Our target is a heme-binding protein from Gammaproteobacteria, or possibly one domain of it: MITLKDAQKIVEGCLKKAREENMNPITIAVLDTRGVLVSSAMEDNSALIRPDIAFAKAWGCVGIGFSSRTMRDLYGAQPEQTHFFNAARAISGNKIAPSPGGIMIKKGDDVIGSVGVSGDLPDRDEICAIAGVEAAGLSYQI

We start from this 65-residue minibinder: GSELYDEIMAALRDAGAEYRRTGDVFEYIAAVSRVELRAERTLSPEDQERFDAAQREQNEEQFNV

This is the structural model for those sequences.
Amino acid sequence: MITLKDAQKIVEGCLKKAREENMNPITIAVLDTRGVLVSSAMEDNSALIRPDIAFAKAWGCVGIGFSSRTMRDLYGAQPEQTHFFNAARAISGNKIAPSPGGIMIKKGDDVIGSVGVSGDLPDRDEICAIAGVEAAGLSYQI
Amino acid sequence: GSELYDEIMAALRDAGAEYRRTGDVFEYIAAVSRVELRAERTLSPEDQERFDAAQREQNEEQFNV
């Protein structure tokens, strides 16, 4: 499982990347493989809903096994999958968000947790999440 | 703009209007994600930049209270 030390490095890397790219204010959530929040940060003026969105982007990575980009692609592109993802959203208690910005954190071949970012356009949120994981010296899976 | 661009922008606005009516943020995210996929697959680079700007503005309006 991801350690607190590595989770904090990811959060710091995301914050640095967001300011380098002049992103709208973001919220970051780093979860372990149990889907438990390990570390988070909310930039000043990040909107009230952003922590819930960031958490949901990350939770689906470990709770369902798909990045939030893959959930977008499946949910939006394949109508027969809409029923499954609507049921999974309800069963999980709204812990999935089908929008880029949530990725798995890897060490070697093992998924050790996930990170979710919300605040700007979804593709920018995802770039920020990737930068954070890489700043911690870890790999990711989308 | 083009008829395609106008259709995509109308869909983005419709998602925003539905969110204002229901308050269901996860349905809004899902609806916008479908529009975003269509935009990525069909819009010119210039129209994609216009769409991105509009999406960013709409999300700020919907979520900043």

The site mixes greasy patches with charged side chains. The binder's second helix runs past target Ile53, Tyr75, Arg72 and Arg89, while its third helix meets target Ile49 and the loop carrying Asp120 and Leu121. Every structure and outcome here is a model's prediction, and none comes from an experiment. We compare each mutant with the best design so far, which we call the template.

## Position 55

With Q55F, the binder likely ranks above the template. Gln55, on the third helix, touches target Leu121, and phenylalanine extends that contact to Pro122. Both neighbours are nonpolar, so a ring plausibly suits them better than an amide. We carry Q55F forward.

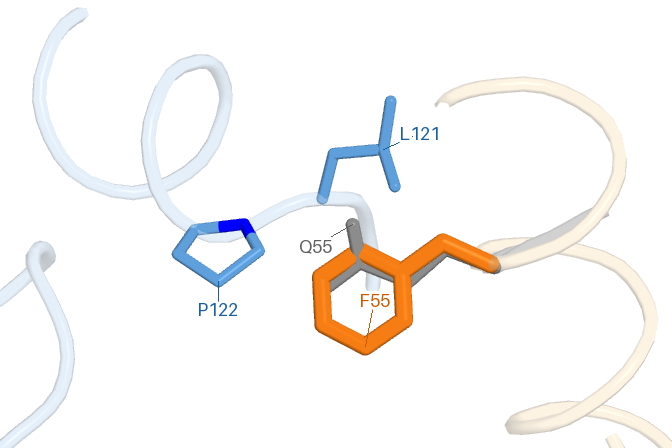
Q55F beside target Leu121 and Pro122, with the old side chain gray, the new one orange and target residues blue. Dashes in these pictures mark polar contacts in a single prediction; some don't hold up in repeat predictions, and the text doesn't count them.

## Positions 36 and 63

For E36Q with F63Y, the predicted result is parity with the template. On the second helix, Gln36 trades a salt bridge to target Arg72 for a hydrogen bond and escapes the like charge of target Asp123, effects that may cancel. On the third, Tyr63 meets target Ile49, Arg50 and Ile53, just as phenylalanine does. The template stays.

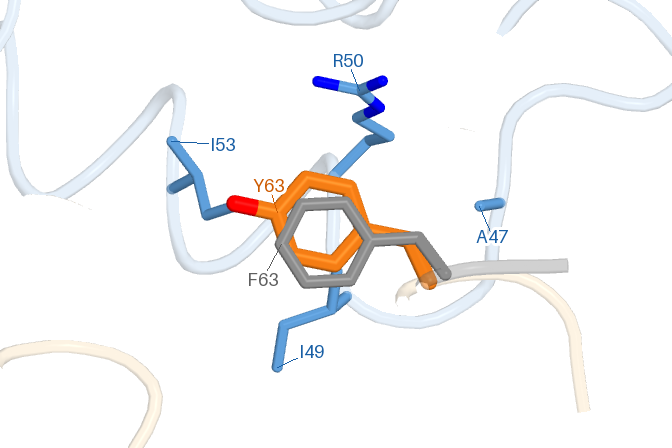
F63Y with target Ile49, Arg50 and Ile53.

## Positions 36, 37 and 65

The mutant combining E36D, L37Y and V65M is predicted to bind more strongly than the template. The shorter Asp36 keeps the salt bridge to target Arg72 without crowding target Asp123. Tyr37 retains leucine's contacts with target Arg72, Asp73 and Ala77 and adds Gly76.

At the binder's tail, where valine has no steady partner, Met65 rests against target Pro25 and its backbone hydrogen-bonds to target Arg50. Binder Arg34 also gains a hydrogen bond to the backbone of target Tyr75. Any of these could help, and all three mutations enter the template.

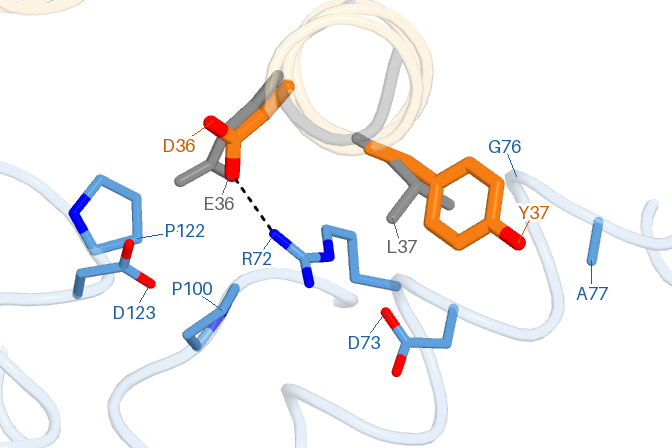
L37Y and E36D with target Arg72, Asp73, Gly76, Ala77 and Asp123.

## Positions 29 and 41

With I29V and R41K, both on the second helix, the binder likely outranks the template. Valine keeps isoleucine's contact with target Ile53 but gives up Ala97. Arg41 sits near the like charge of target Arg72, whereas Lys41 has no lasting target contact. Binder Phe26 now reaches target Ile53, and binder Ser33 settles against target Pro98. Less repulsion or a closer fit could explain the gain, and we keep both mutations.

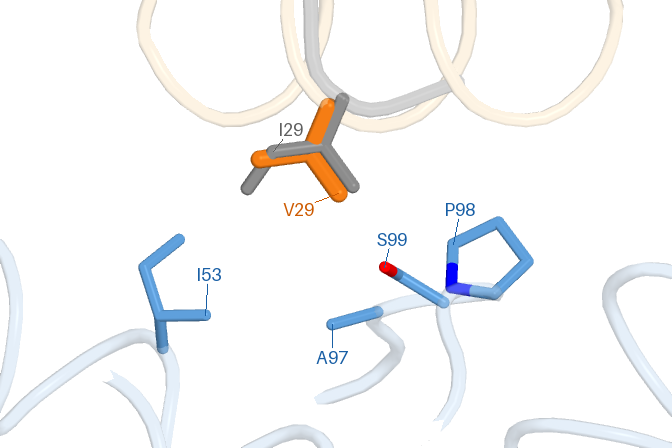
I29V with target Ile53, Ala97 and Pro98.

## Positions 33, 36 and 65

For S33N, D36P and M65L together, the prediction is a large loss of binding. The model cannot place this mutant reliably, so we can only consider what is replaced: Ser33 hydrogen-bonds to the backbone of target Pro98, Asp36 pairs with target Arg72, and Met65 covers target Asn24 and Pro25. A proline inside a helix is a natural suspect, though it is not tested alone.

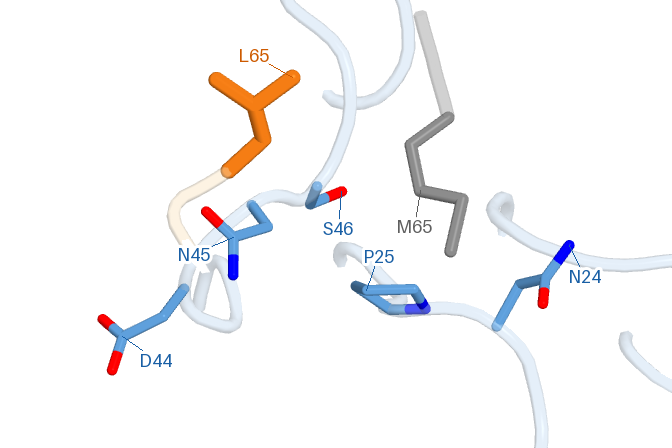
M65L near target Asn24 and Pro25, with the mutant overlaid on the template's pose.

## Positions 26, 34 and 37

The F26T, R34E and Y37L mutant is expected to be a far weaker binder than the template. On the second helix, Phe26 lies among target Asp52, Ile53, Ala56, Arg89 and Asn94; the small threonine reaches only Arg89 and Asn94. Glu34 loses arginine's hydrogen bonds to target Tyr75 and Thr82, and Leu37 lets go of target Gly76 and Ala77. With so much thinning at once, we cannot assign blame.

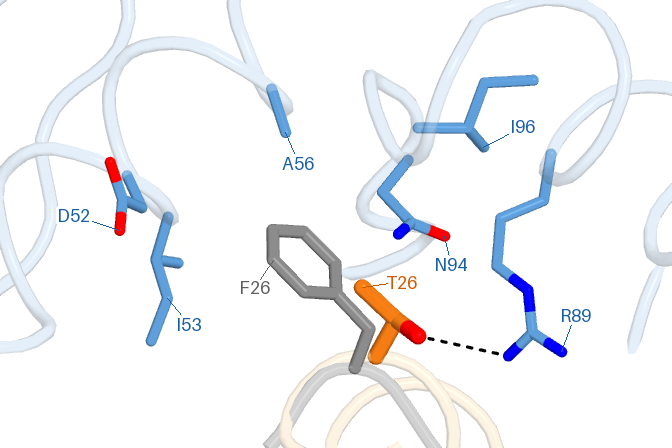
F26T with target Asp52, Ile53, Ala56, Arg89 and Asn94.

## Positions 26, 36 and 37

With F26L, D36E and Y37L, the binder likely ranks far below the template. Leu26 holds only target Asn94, suggesting that being hydrophobic is not enough to replace the ring. Glu36 keeps the salt bridge to target Arg72 but again approaches Asp123, and Leu37 retains only target Gly76. Again the causes are entangled.

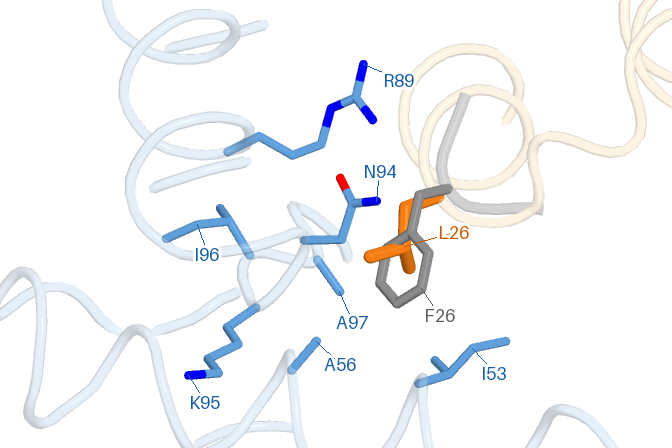
F26L with target Ile53, Ala56, Arg89 and Asn94.

## Position 60

For E60Y, predicted binding is on a par with the template. Glu60, on the third helix, hydrogen-bonds to target Asn24, and tyrosine leans against that same residue instead. One modest contact seems to substitute for another, so we stay with glutamate.

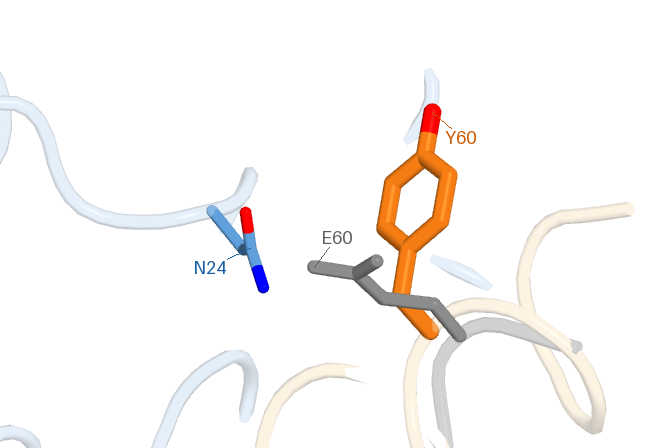
E60Y beside target Asn24.

## Positions 40, 56 and 63

The E40Q, R56E and F63Y mutant is modelled as a weaker binder than the template. Gln40 gives up salt bridges to target Arg69 and Arg72 for hydrogen bonds to Arg72 and Asp123. Glu56 replaces arginine's salt bridge to target Asp120 with a like-charge encounter. Tyr63 touches target Ile49, Arg50 and Ile53. Since F63Y appeared earlier without a net cost, the charge changes are the likelier cause.

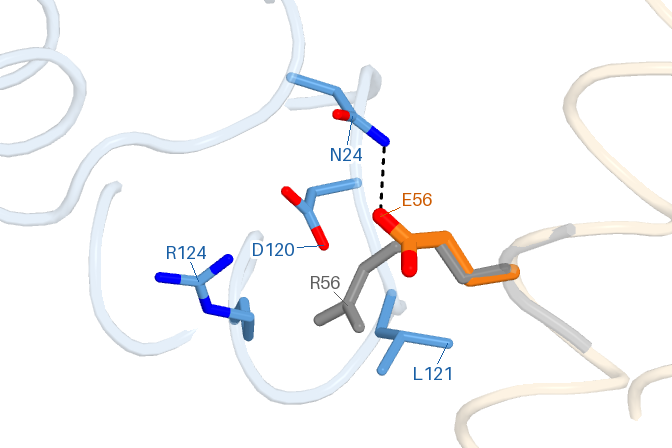
R56E with target Asn24, Asp120, Leu121 and Arg124.

## Position 55 again

With F55R, the binder likely falls far below the template. Arginine still touches target Leu121 but loses Pro122, and the salt bridge from binder Asp36 to target Arg72 disappears too. Phenylalanine now beats both glutamine and arginine, which suggests that this patch prefers a broad nonpolar face.

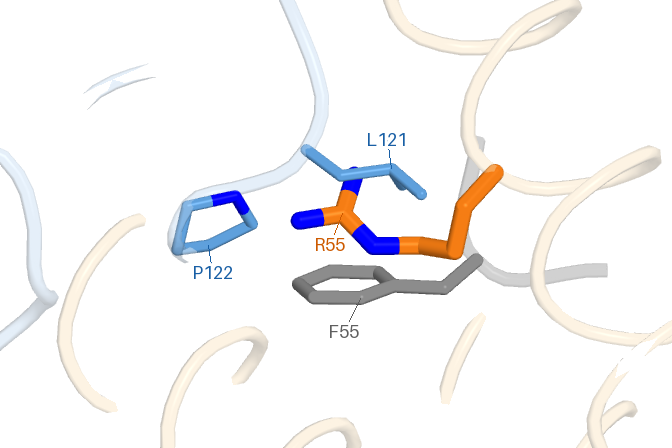
F55R beside target Leu121 and Pro122.

## Positions 26, 27 and 56

For F26Y, E27Q and R56Q, the computed result is a large loss relative to the template. No dependable binding arrangement emerges. The mutations add a hydroxyl to the ring at 26 and remove the charges that pair binder Glu27 with target Arg89 and binder Arg56 with target Asp120. Any of these might be responsible.

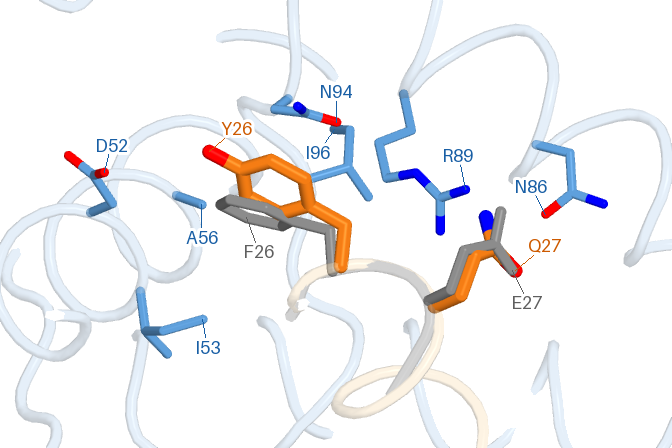
F26Y and E27Q near target Ile53, Arg89 and Asn94, with the mutant overlaid on the template's pose.

## Position 37

The Y37L mutant is predicted to bind more weakly than the template. Leucine touches the same target residues, Arg72, Asp73, Gly76 and Ala77, so its own partners do not explain the drop. Elsewhere, binder Phe26, Ser33 and Arg34 lose contacts with target Ile53, Pro98 and the Tyr75 backbone, respectively. Tyrosine may help seat the whole helix, and this reversal supports its share in the earlier gain.

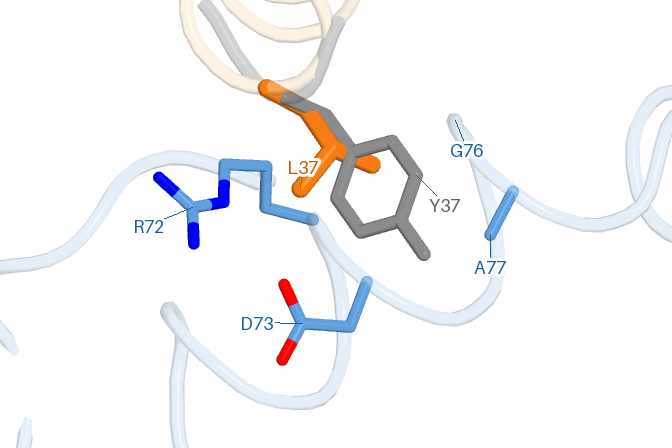
Y37L with target Arg72, Asp73, Gly76 and Ala77.

## Positions 37, 56 and 60

With Y37A, R56A and E60D, the binder likely ranks far beneath the template. Every side chain gets shorter. Ala37 reaches only target Arg72, Ala56 keeps target Leu121 but loses the salt bridge to Asp120, and Asp60 merely grazes target Asn24. These losses probably add up.

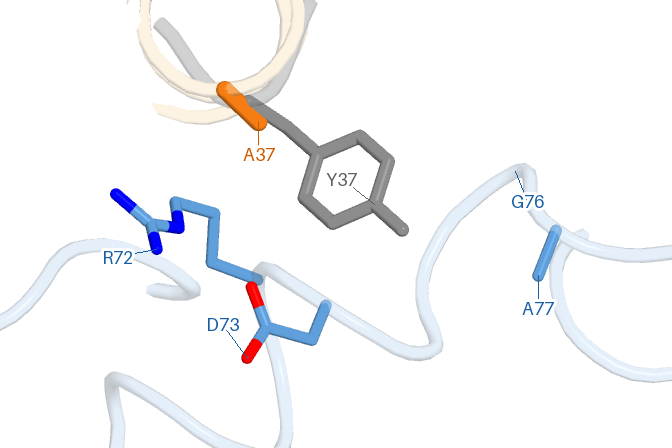
Y37A with target Arg72, Asp73, Gly76 and Ala77.

## Position 26

For F26R, the predicted outcome is a steep loss of binding. The model finds no trustworthy placement. Arginine would bring a positive charge beside target Arg89 and the nonpolar Ile53 and Ala56, a likely mismatch for the space that phenylalanine fills.

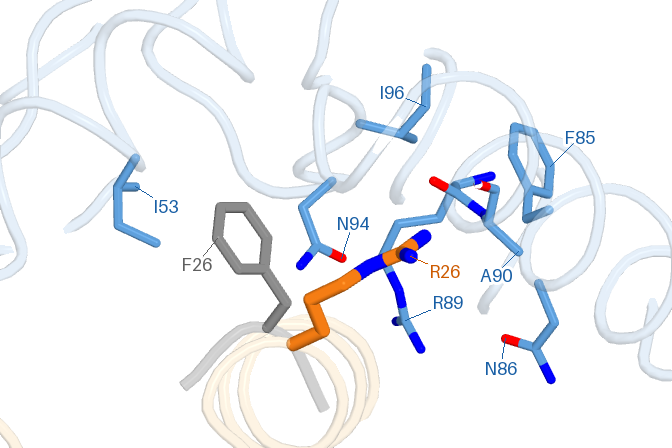
F26R near target Ile53, Arg89 and Asn94, with the mutant overlaid on the template's pose.

## Position 30

The A30V mutant is expected to bind far more weakly than the template. Ala30, on the second helix, sits against target Tyr75, and with valine the complex becomes uncertain. There may simply be no room for a larger side chain.

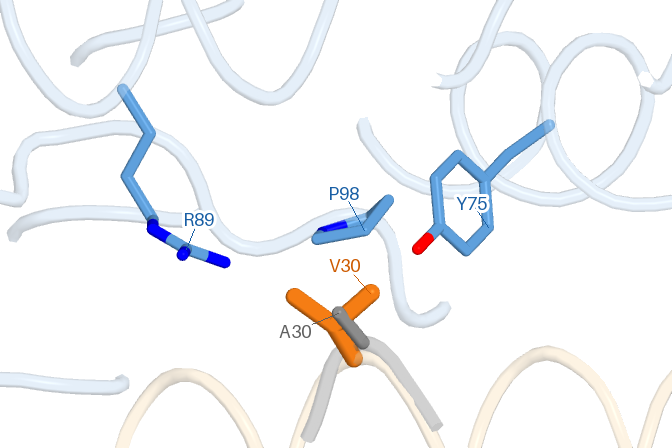
A30V near target Tyr75, Arg89 and Pro98, with the mutant overlaid on the template's pose.

## Positions 30 and 37

With A30R and Y37K, the binder likely ranks far below the template. Again there is no reliable complex to inspect. Arg30 could crowd target Tyr75, consistent with the valine result, while Lys37 swaps a ring for a positive charge near target Arg72.

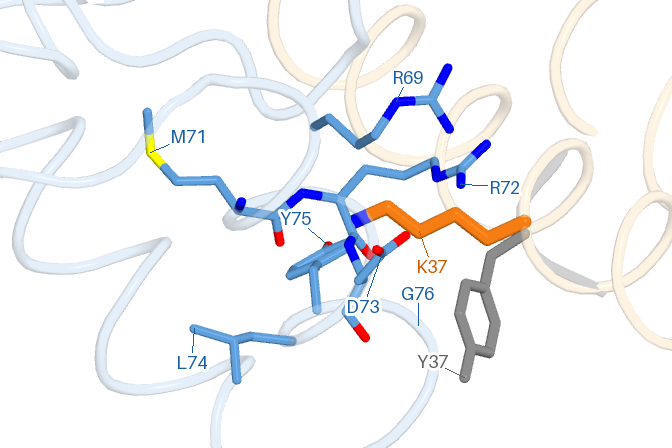
Y37K near target Arg72, Asp73 and Gly76, with the mutant overlaid on the template's pose.

## What the target wants

The best design carries I29V, E36D, L37Y, R41K, Q55F and V65M: GSELYDEIMAALRDAGAEYRRTGDVFEYVAAVSRVDYRAEKTLSPEDQERFDAAFREQNEEQFNM

It is predicted to bind far better than the starting design, with a confidently modelled interface.

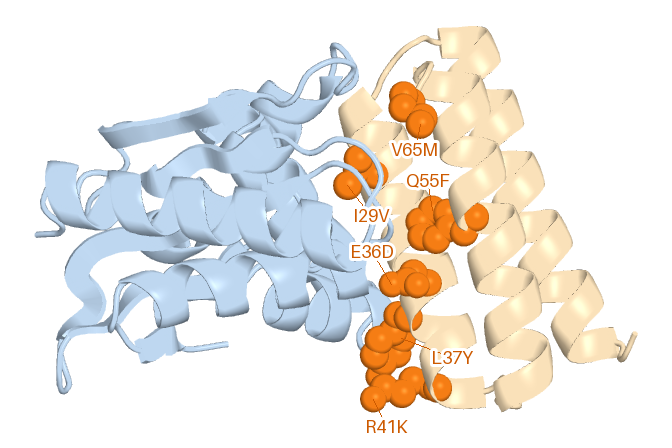
The final complex, with the target pale blue, the binder pale orange and side chains that differ from the start as orange spheres.

The predictions favor aromatic residues at key binder positions: Phe26 between target Ile53 and Arg89, Tyr37 along the helix from target Arg72 to Ala77, and Phe55 on target Leu121 and Pro122. They also favor a small Ala30 against target Tyr75.

Around these, with support only from combined mutations, they favor acidic binder residues at 27, 36 and 40 facing target arginines, Arg56 facing target Asp120, and Arg34 and Ser33 bonding to the target backbone. Val29, Lys41 and Met65 rest on similarly shared evidence, while binder positions 60 and 63 appear to tolerate tyrosine.

They argue against arginine at binder positions 26 or 55, extra bulk at 30 and leucine at 37, and more tentatively against smaller residues at 26, an acid at 56 or a proline within the second helix.